Researcher: The target is bacterial large ribosomal subunit protein uL18: MPATSSRQLRHRRLRKKVSGTAERPRLAIHFSGHHITAQVIDDHTGLTLASVHTTEEQFRKEKESRPNVVTSIKVGKLIAERGLAKKIKKIVFDRGGFNYHGKVKALADAARAAGFEF

The starting minibinder is: HPMTPEQRRMYEEVREELLDSIAILERLEEKYEDDPRIKAEVRKRIRQLEELYDRLEAVDDDAGDEIDPLVEEIYDRMFKILTALMAVLEQ

Backbone model:
Amino acid sequence: MPATSSRQLRHRRLRKKVSGTAERPRLAIHFSGHHITAQVIDDHTGLTLASVHTTEEQFRKEKESRPNVVTSIKVGKLIAERGLAKKIKKIVFDRGGFNYHGKVKALADAARAAGFEF
Amino acid sequence: HPMTPEQRRMYEEVREELLDSIAILERLEEKYEDDPRIKAEVRKRIRQLEELYDRLEAVDDDAGDEIDPLVEEIYDRMFKILTALMAVLEQ
């Protein structure tokens, strides 16, 4: 059997992941107890092309850094603005293991409304 | 059917999100005390969020069949309400 076929048969413990490329990077989100992180990642190179973290001054000044719907909308808009400024428009959305409804959807909808395509 | 434990967690989560959003907007109303137009726009959205909260609170423990679409609708409405207000604030 060719090496490719052997590789296809190996079971990996690692969970399946959405993968991004330079043409369609991955929009990855993470909700902690206190913050939201959004990253646009080229998985081929491992580079983060754009990011938003709610520890940034604009969120702390407004005292609106908590991972709620309001903050999710702001993060979604901002990550899309930053990505578009770097000529990134098409993305693949990574729905990680965090709240797949409500806040995650609000962030995604805000990013889409701001110009990301996915 | 009775709500499952997962449905109860969803219910409590959206309930907390509504209360959090209302509290945020109440602080925003105070911030814009001297701008009657913005204050009125904020108050309008508070009333819309309070209406959603009242709909959620009217659900009883045997609402297992209706809670999933209600929670989805509430999040969709929250998104529309909040983004409309954010657009007003940016003018």
């Amino acid at each position: 059997m060719p090496a490719t076929s052997s590789r296809q048969l190996r079971h990996r413990r690692l969970r399946k992941k959405v993968s991004g490329t330079a043409e369609r990077p991955r929009l990855a989100i993470h909700f902690s107890g206190h913050h939201i992180t959004a990253q646009v990642i080229d998985d081929h190179t491992g580079l983060t092309l754009a990011s938003v973290h709610t520890t940034e001054e604009q969120f702390r000044k407004e005292k609106e850094s908590r991972p709620n719907v309001v903050t999710s909308i702001k993060v979604g808009k901002l990550i899309a603005e930053r990505g578009l400024a770097k000529k990134i428009k098409k993305i693949v959305f990574d729905r990680g293991g965090f709240n797949y409804h409500g806040k995650v959807k609000a962030l995604a909808d805000a990013a889409r409304a701001a110009g990301f395509e996915f | 059917h009775p709500m499952t434990p997962e449905q109860r967690r969803m219910y409590e989560e959206v309930r907390e999100e509504l209360l959090d959003s209302i509290a945020i907007l109440e602080r925003l109303e105070e911030k814009y005390e001297d701008d009657p137009r913005i204050k009125a726009e904020v108050r309008k959205r508070i009333r819309q969020l309070e209406e959603l909260y009242d709909r959620l609170e009217a659900v009883d423990d045997d609402a297992g069949d209706e809670i999933d679409p209600l929670v989805e609708e509430i999040y969709d409405r929250m998104f529309k309400i909040l983004t409309a207000l954010m657009a007003v604030l940016e003018q």

Modeller: All structures and outcomes here are model predictions, untested by experiment.

Researcher: What comes of swapping the binder's aspartate 20 to glutamine, isoleucine 24 to lysine and phenylalanine 79 to tyrosine?

Modeller: This variant is expected to be a much weaker binder, with no reliable placement. Originally, Asp20 pairs with target Arg66, Ile24 rests on target Val70, and Phe79 covers target Ile73, Ala106, Asp109 and Ala110. Removing a salt bridge while making hydrophobic contacts more polar may explain it.

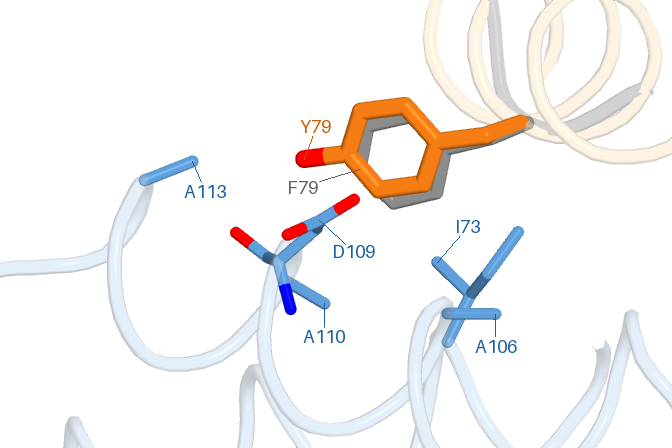
Phenylalanine 79 to tyrosine, overlaid on the starting pose near target Ile73 and Ala106, with the old side chain gray, the new orange and target residues blue. Dashes in these pictures mark polar contacts in a single prediction; the description keeps to bonds found in a majority of the models.

Researcher: And isoleucine 24 to glutamate, tyrosine 75 to asparagine and glutamate 90 to tyrosine?

Modeller: Again a much weaker binder is expected, and its position is uncertain. The swaps put a charge where target Val70 packs, remove the ring lying on target Val69, His101 and Gly102, and take away the acid paired with target Lys77. Any could be responsible.

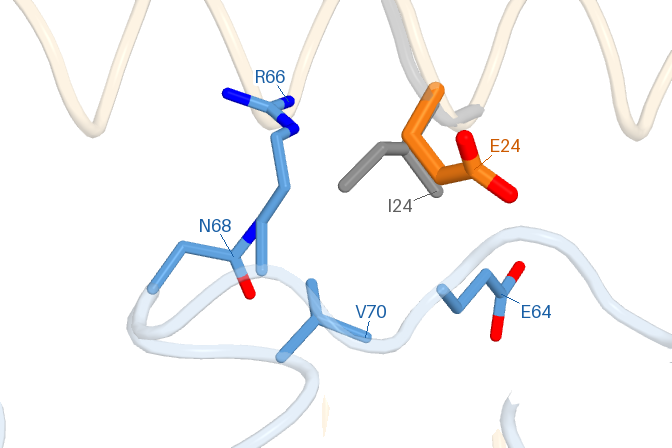
Isoleucine 24 to glutamate, overlaid on the starting pose near target Asn68 and Val70.

Researcher: What about glutamate 17 to aspartate with tyrosine 75 to aspartate?

Modeller: The pair is expected to make a much weaker binder, without a dependable pose. Glu17 touches target Asn68, Val69 and Lys103 and hydrogen-bonds to Val69's backbone. Shortening it while replacing Tyr75's ring with an acid may leave that valine poorly covered.

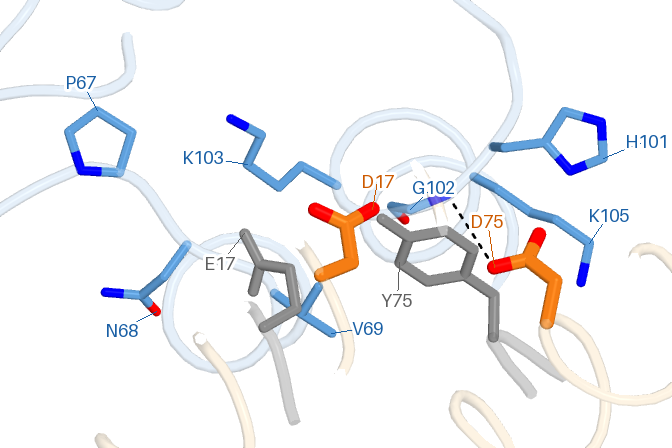
Glutamate 17 and tyrosine 75 to aspartate, near target Val69, Gly102 and Lys103.

Researcher: Suppose those two swaps come with aspartate 35 to asparagine.

Modeller: It is still expected to be a much weaker binder, with no settled pose. Asp35 sits in a binder loop without lasting target contact, and neutralizing it offers no apparent rescue.

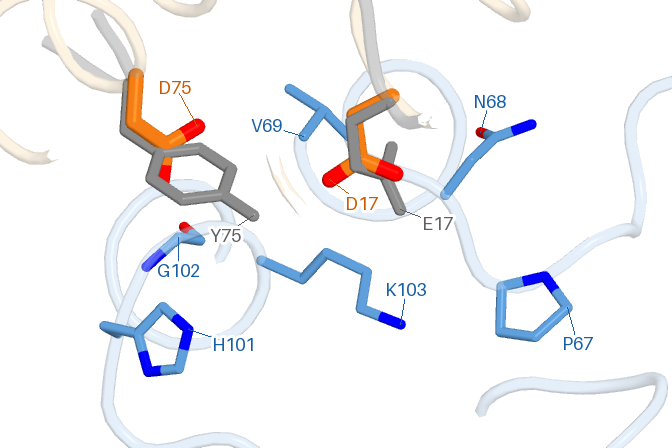
Both swaps to aspartate, overlaid on the starting pose near target Val69 and Lys103.

Researcher: How does leucine 28 to tyrosine do alone?

Modeller: It is expected to be about as strong a binder, so the starting design remains the baseline. In helix 1, Leu28 has no steady partner, whereas tyrosine hydrogen-bonds to target Lys74. An exposed hydrogen bond competes with water, which may limit its value.

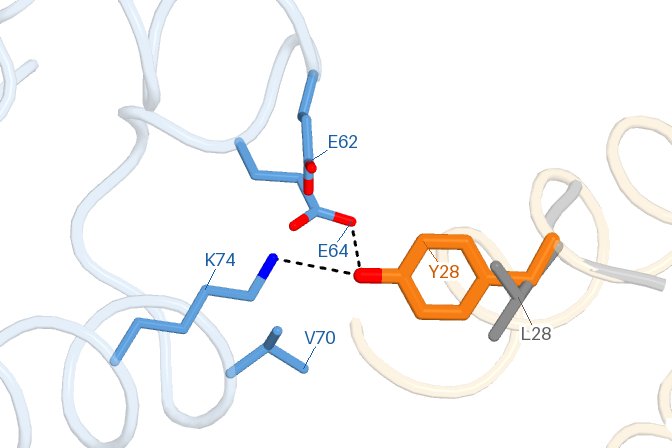
Leucine 28 to tyrosine, near target Glu62 and Lys74.

Researcher: And leucine 28 to tyrosine, aspartate 54 to asparagine and methionine 86 to leucine?

Modeller: This is expected to be a stronger binder, and it becomes the baseline. Tyr28 hydrogen-bonds to target Glu62 and Lys74. In helix 3, Leu86 keeps methionine's contacts with target Ile73 and Lys74 and adds Val70, while position 54 stays off the interface. Since Tyr28 alone changes little, the branched leucine's fit plausibly contributes, though it is not isolated.

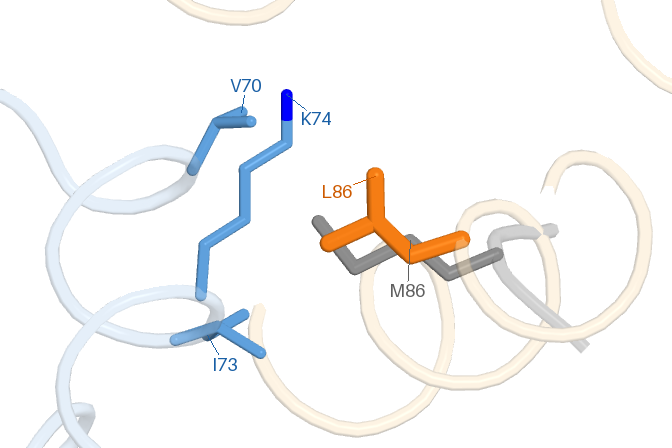
Methionine 86 to leucine, near target Val70, Ile73 and Lys74.

Researcher: What about tyrosine 28 to arginine and leucine 82 to phenylalanine?

Modeller: Expect a much weaker binder, with no trustworthy pose. Arginine would bring positive charge near target Lys74. Leu82 nestles against target Val69, Val70 and Ile73, where a ring may be too bulky.

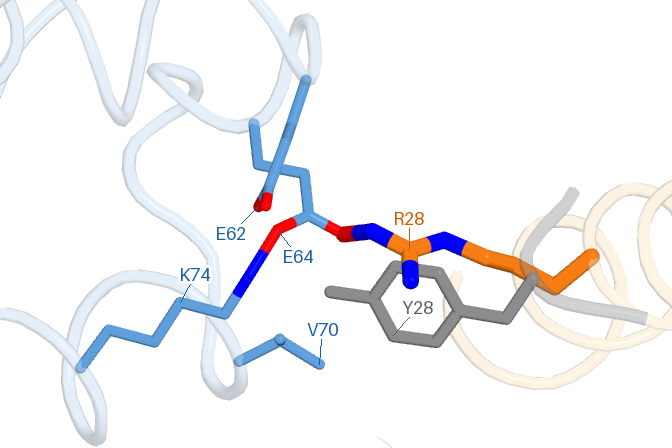
Tyrosine 28 to arginine, near target Glu62 and Lys74.

Researcher: Take glutamate 16 to glutamine, methionine 78 to valine and phenylalanine 79 to leucine.

Modeller: That is expected to be a similarly strong binder, and the baseline stands. Gln16 gives up a salt bridge to target Arg66, and Val78 still touches target Val69. Leu79 trades the ring's broad footprint for target Lys105 and Ala106, suggesting this site does not need an aromatic.

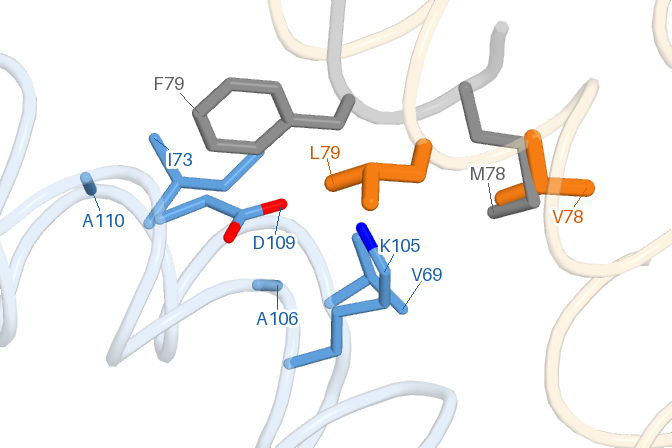
Phenylalanine 79 to leucine and methionine 78 to valine, near target Val69, Lys105 and Ala106.

Researcher: How about isoleucine 24 to valine, tyrosine 28 to leucine and tyrosine 75 to aspartate?

Modeller: A weaker binder is expected. Val24 keeps target Val70 but loses Asn68, and Leu28 cannot make tyrosine's hydrogen bonds. Asp75 touches target His101 and Lys105 and hydrogen-bonds to Gly102's backbone, but binder Glu17 loses its bonds to target Val69 and Lys103. The losses apparently outweigh the gains.

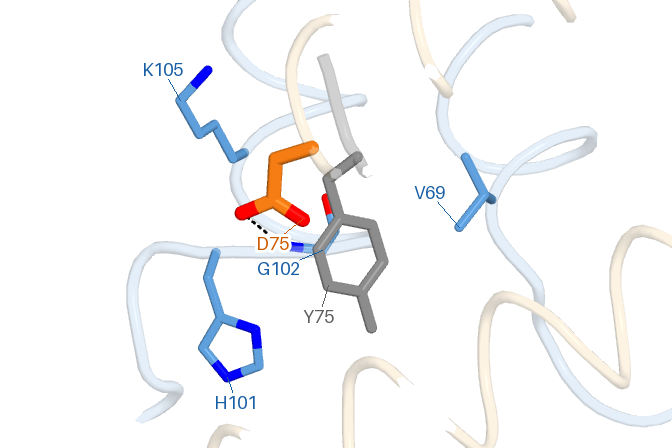
Tyrosine 75 to aspartate, near target His101, Gly102 and Lys105.

Researcher: And glutamate 17 to aspartate, glutamate 26 to arginine and aspartate 76 to serine?

Modeller: The variant is expected to be a stronger binder, and all three carry forward. Asp17 still touches target Val69 and Lys103, without the salt bridge, and adds Asn68. Arg26 has no target partner. Ser76 gives up pairing with target Lys105 but removes a like charge beside target Asp109, which may help. Since Asp17 is tolerated here, Asp75 looks the likelier culprit in their earlier pairing.

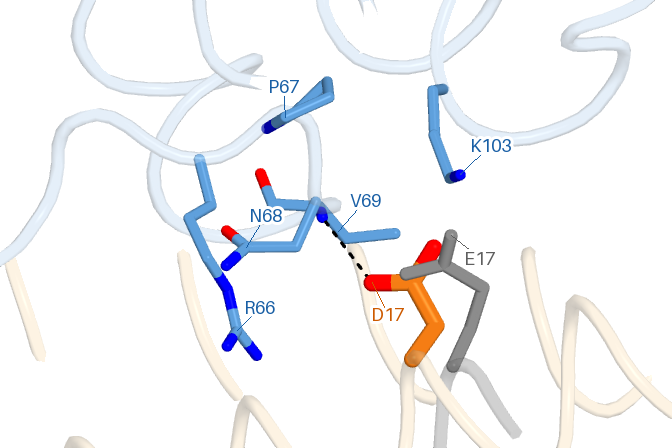
Glutamate 17 to aspartate, near target Asn68, Val69 and Lys103.

Researcher: What of threonine 4 to serine, aspartate 20 to arginine and tyrosine 75 to leucine?

Modeller: They are expected to give a much weaker binder that cannot be placed reliably. Thr4 is off the interface, but Arg20 could turn attraction to target Arg66 into repulsion. Leucine also lacks Tyr75's flat ring, which lies against target Val69 and Gly102.

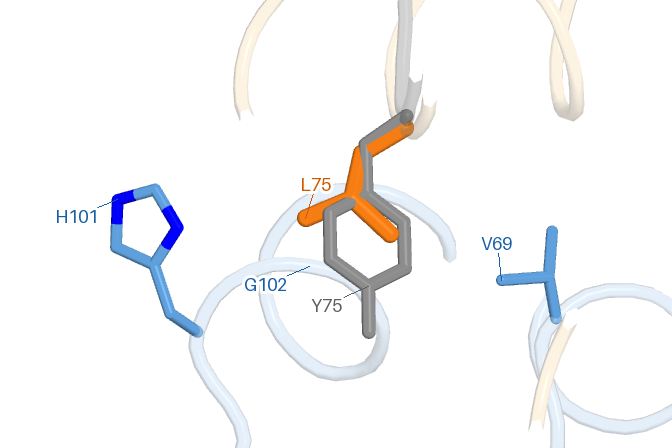
Tyrosine 75 to leucine, overlaid on the baseline pose near target Val69 and Gly102.

Researcher: And glutamate 30 to arginine by itself?

Modeller: It is expected to be a stronger binder and becomes the baseline. Neither side chain steadily touches the target. Binder Leu82 regains target Ile73, while binder Asp17 loses target Asn68 and its hydrogen bond to Val69. These shifts do not clearly explain the gain.

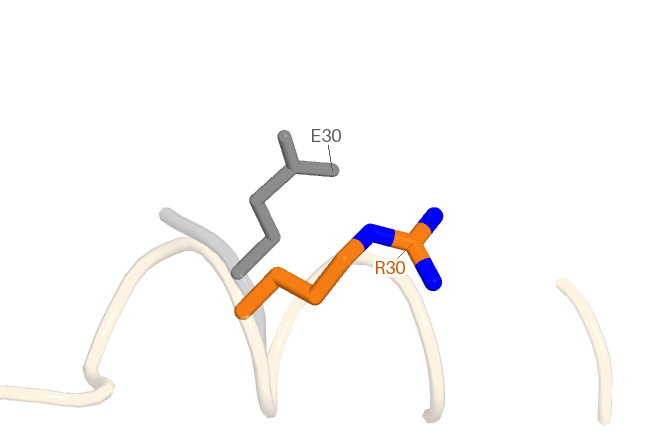
Glutamate 30 to arginine, with no target residue close enough to draw.

Researcher: What about aspartate 17 to glutamate, leucine 86 to alanine and glutamate 90 to aspartate?

Modeller: Together they are expected to make a much weaker binder. Glu17 hydrogen-bonds to target Val69's backbone but loses the salt bridge Asp17 now makes with target Lys103. Asp90 still pairs with target Lys77. Ala86 cannot reach target Ile73 or Lys74, and that lost packing is probably the main cost.

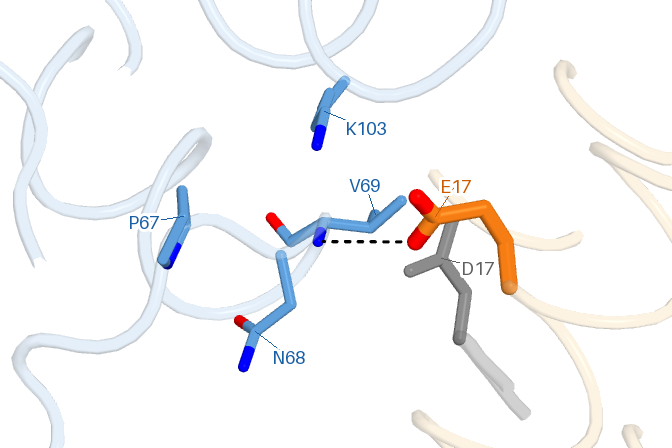
Aspartate 17 to glutamate, near target Val69 and Lys103.

Researcher: Consider aspartate 17 to glutamine, lysine 31 to arginine and threonine 83 to valine.

Modeller: The expectation is a weaker binder. Arg31 preserves a salt bridge to target Glu62, and Val83 packs more fully on target Ile73. Gln17 gains target Asn68 and the Val69 backbone bond, but being neutral it cannot form the Lys103 salt bridge, which may matter more.

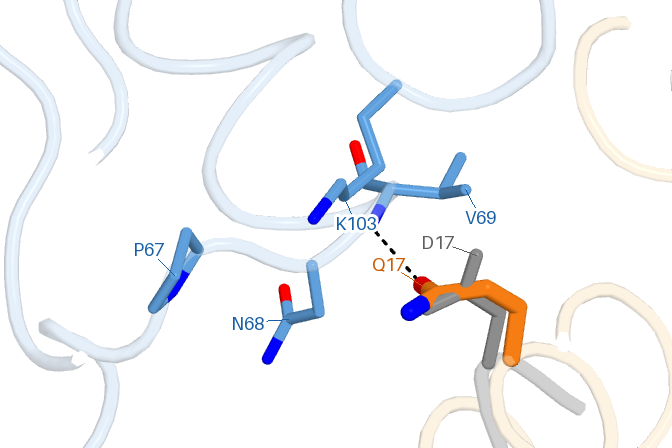
Aspartate 17 to glutamine, near target Asn68, Val69 and Lys103.

Researcher: And isoleucine 24 to threonine, tyrosine 28 to glutamate and leucine 82 to phenylalanine?

Modeller: This is expected to be a much weaker binder, its placement unresolved. Threonine offers target Val70 less hydrophobic surface, and Phe82 may again crowd it. Tyr28 now hydrogen-bonds to target Glu64 and Lys74, and glutamate there could repel Glu64.

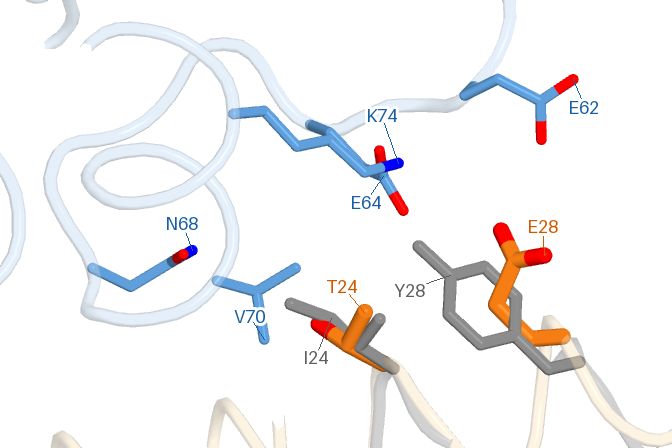
Tyrosine 28 to glutamate and isoleucine 24 to threonine, overlaid on the baseline pose near target Glu64, Val70 and Lys74.

Researcher: How do arginine 27 to asparagine, tyrosine 28 to glutamine and lysine 31 to tyrosine fare?

Modeller: They are expected to yield a weaker binder. Asn27 loses a hydrogen bond to target Glu62's backbone, Gln28 only grazes Glu62, and Tyr31 exchanges the Glu62 salt bridge for a glancing touch on target Lys61. This acidic stretch seems to suit long, basic side chains flanking the tyrosine.

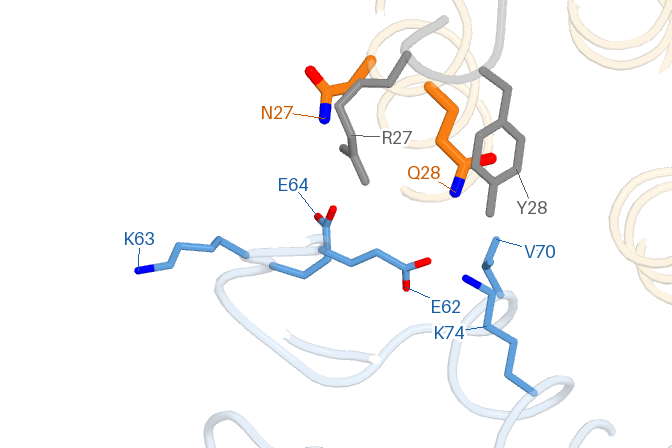
Tyrosine 28 to glutamine and arginine 27 to asparagine, near target Glu62, Glu64 and Lys74.

Researcher: What about methionine 10 to leucine and phenylalanine 79 to isoleucine?

Modeller: This variant is expected to be a stronger binder, and both swaps are kept. Position 10 makes no steady target contact. Ile79 leaves target Ile73, Asp109 and Ala110, packing on Lys105 and Ala106. Leucine makes the same contacts in an earlier variant with no net gain, so contacts alone do not explain this, and Leu10 may contribute.

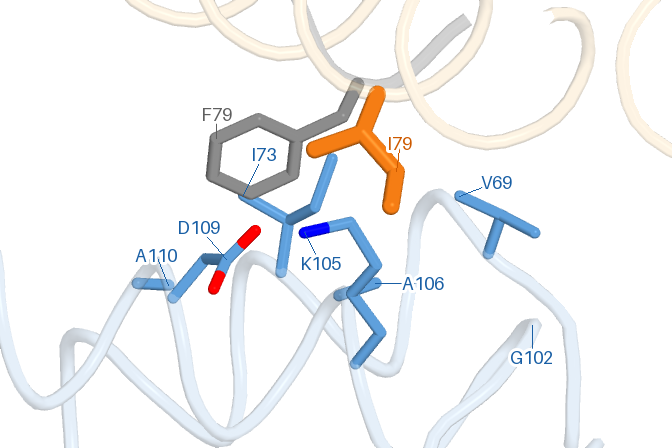
Phenylalanine 79 to isoleucine, near target Ile73, Lys105 and Ala106.

Researcher: Which design is best overall, and what does this target want?

Modeller: That last variant has a confidently modelled interface and is expected to be a much stronger binder than the start: HPMTPEQRRLYEEVREDLLDSIAILRRYERKYEDDPRIKAEVRKRIRQLEELYNRLEAVDDDAGDEIDPLVEEIYSRMIKILTALLAVLEQ

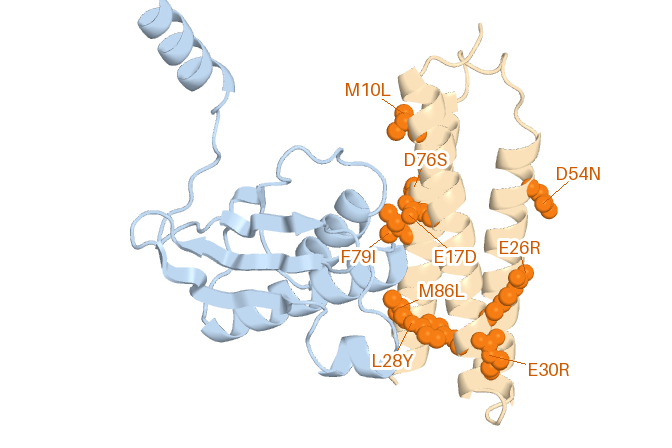
The final complex, with the target pale blue, the binder pale orange and side chains differing from the start as orange spheres.

Modeller: The predictions favor aliphatic side chains at binder positions 24, 78, 82 and 86, covering target Val69, Val70 and Ile73. They also favor Ile79 against target Lys105 and Ala106, and Tyr75 over target Gly102. Around this core, binder Asp17 and Glu90 pair with target Lys103 and Lys77, binder Arg27 and Lys31 meet target Glu64 and Glu62, and binder Tyr28 links target Glu64 and Lys74.

They disfavor polar residues at binder position 24, a ring at 82, alanine at 86, replacing Tyr75, and removing the acid at 17 or 20. Most of these swaps come in combinations, so their individual effects remain inferences.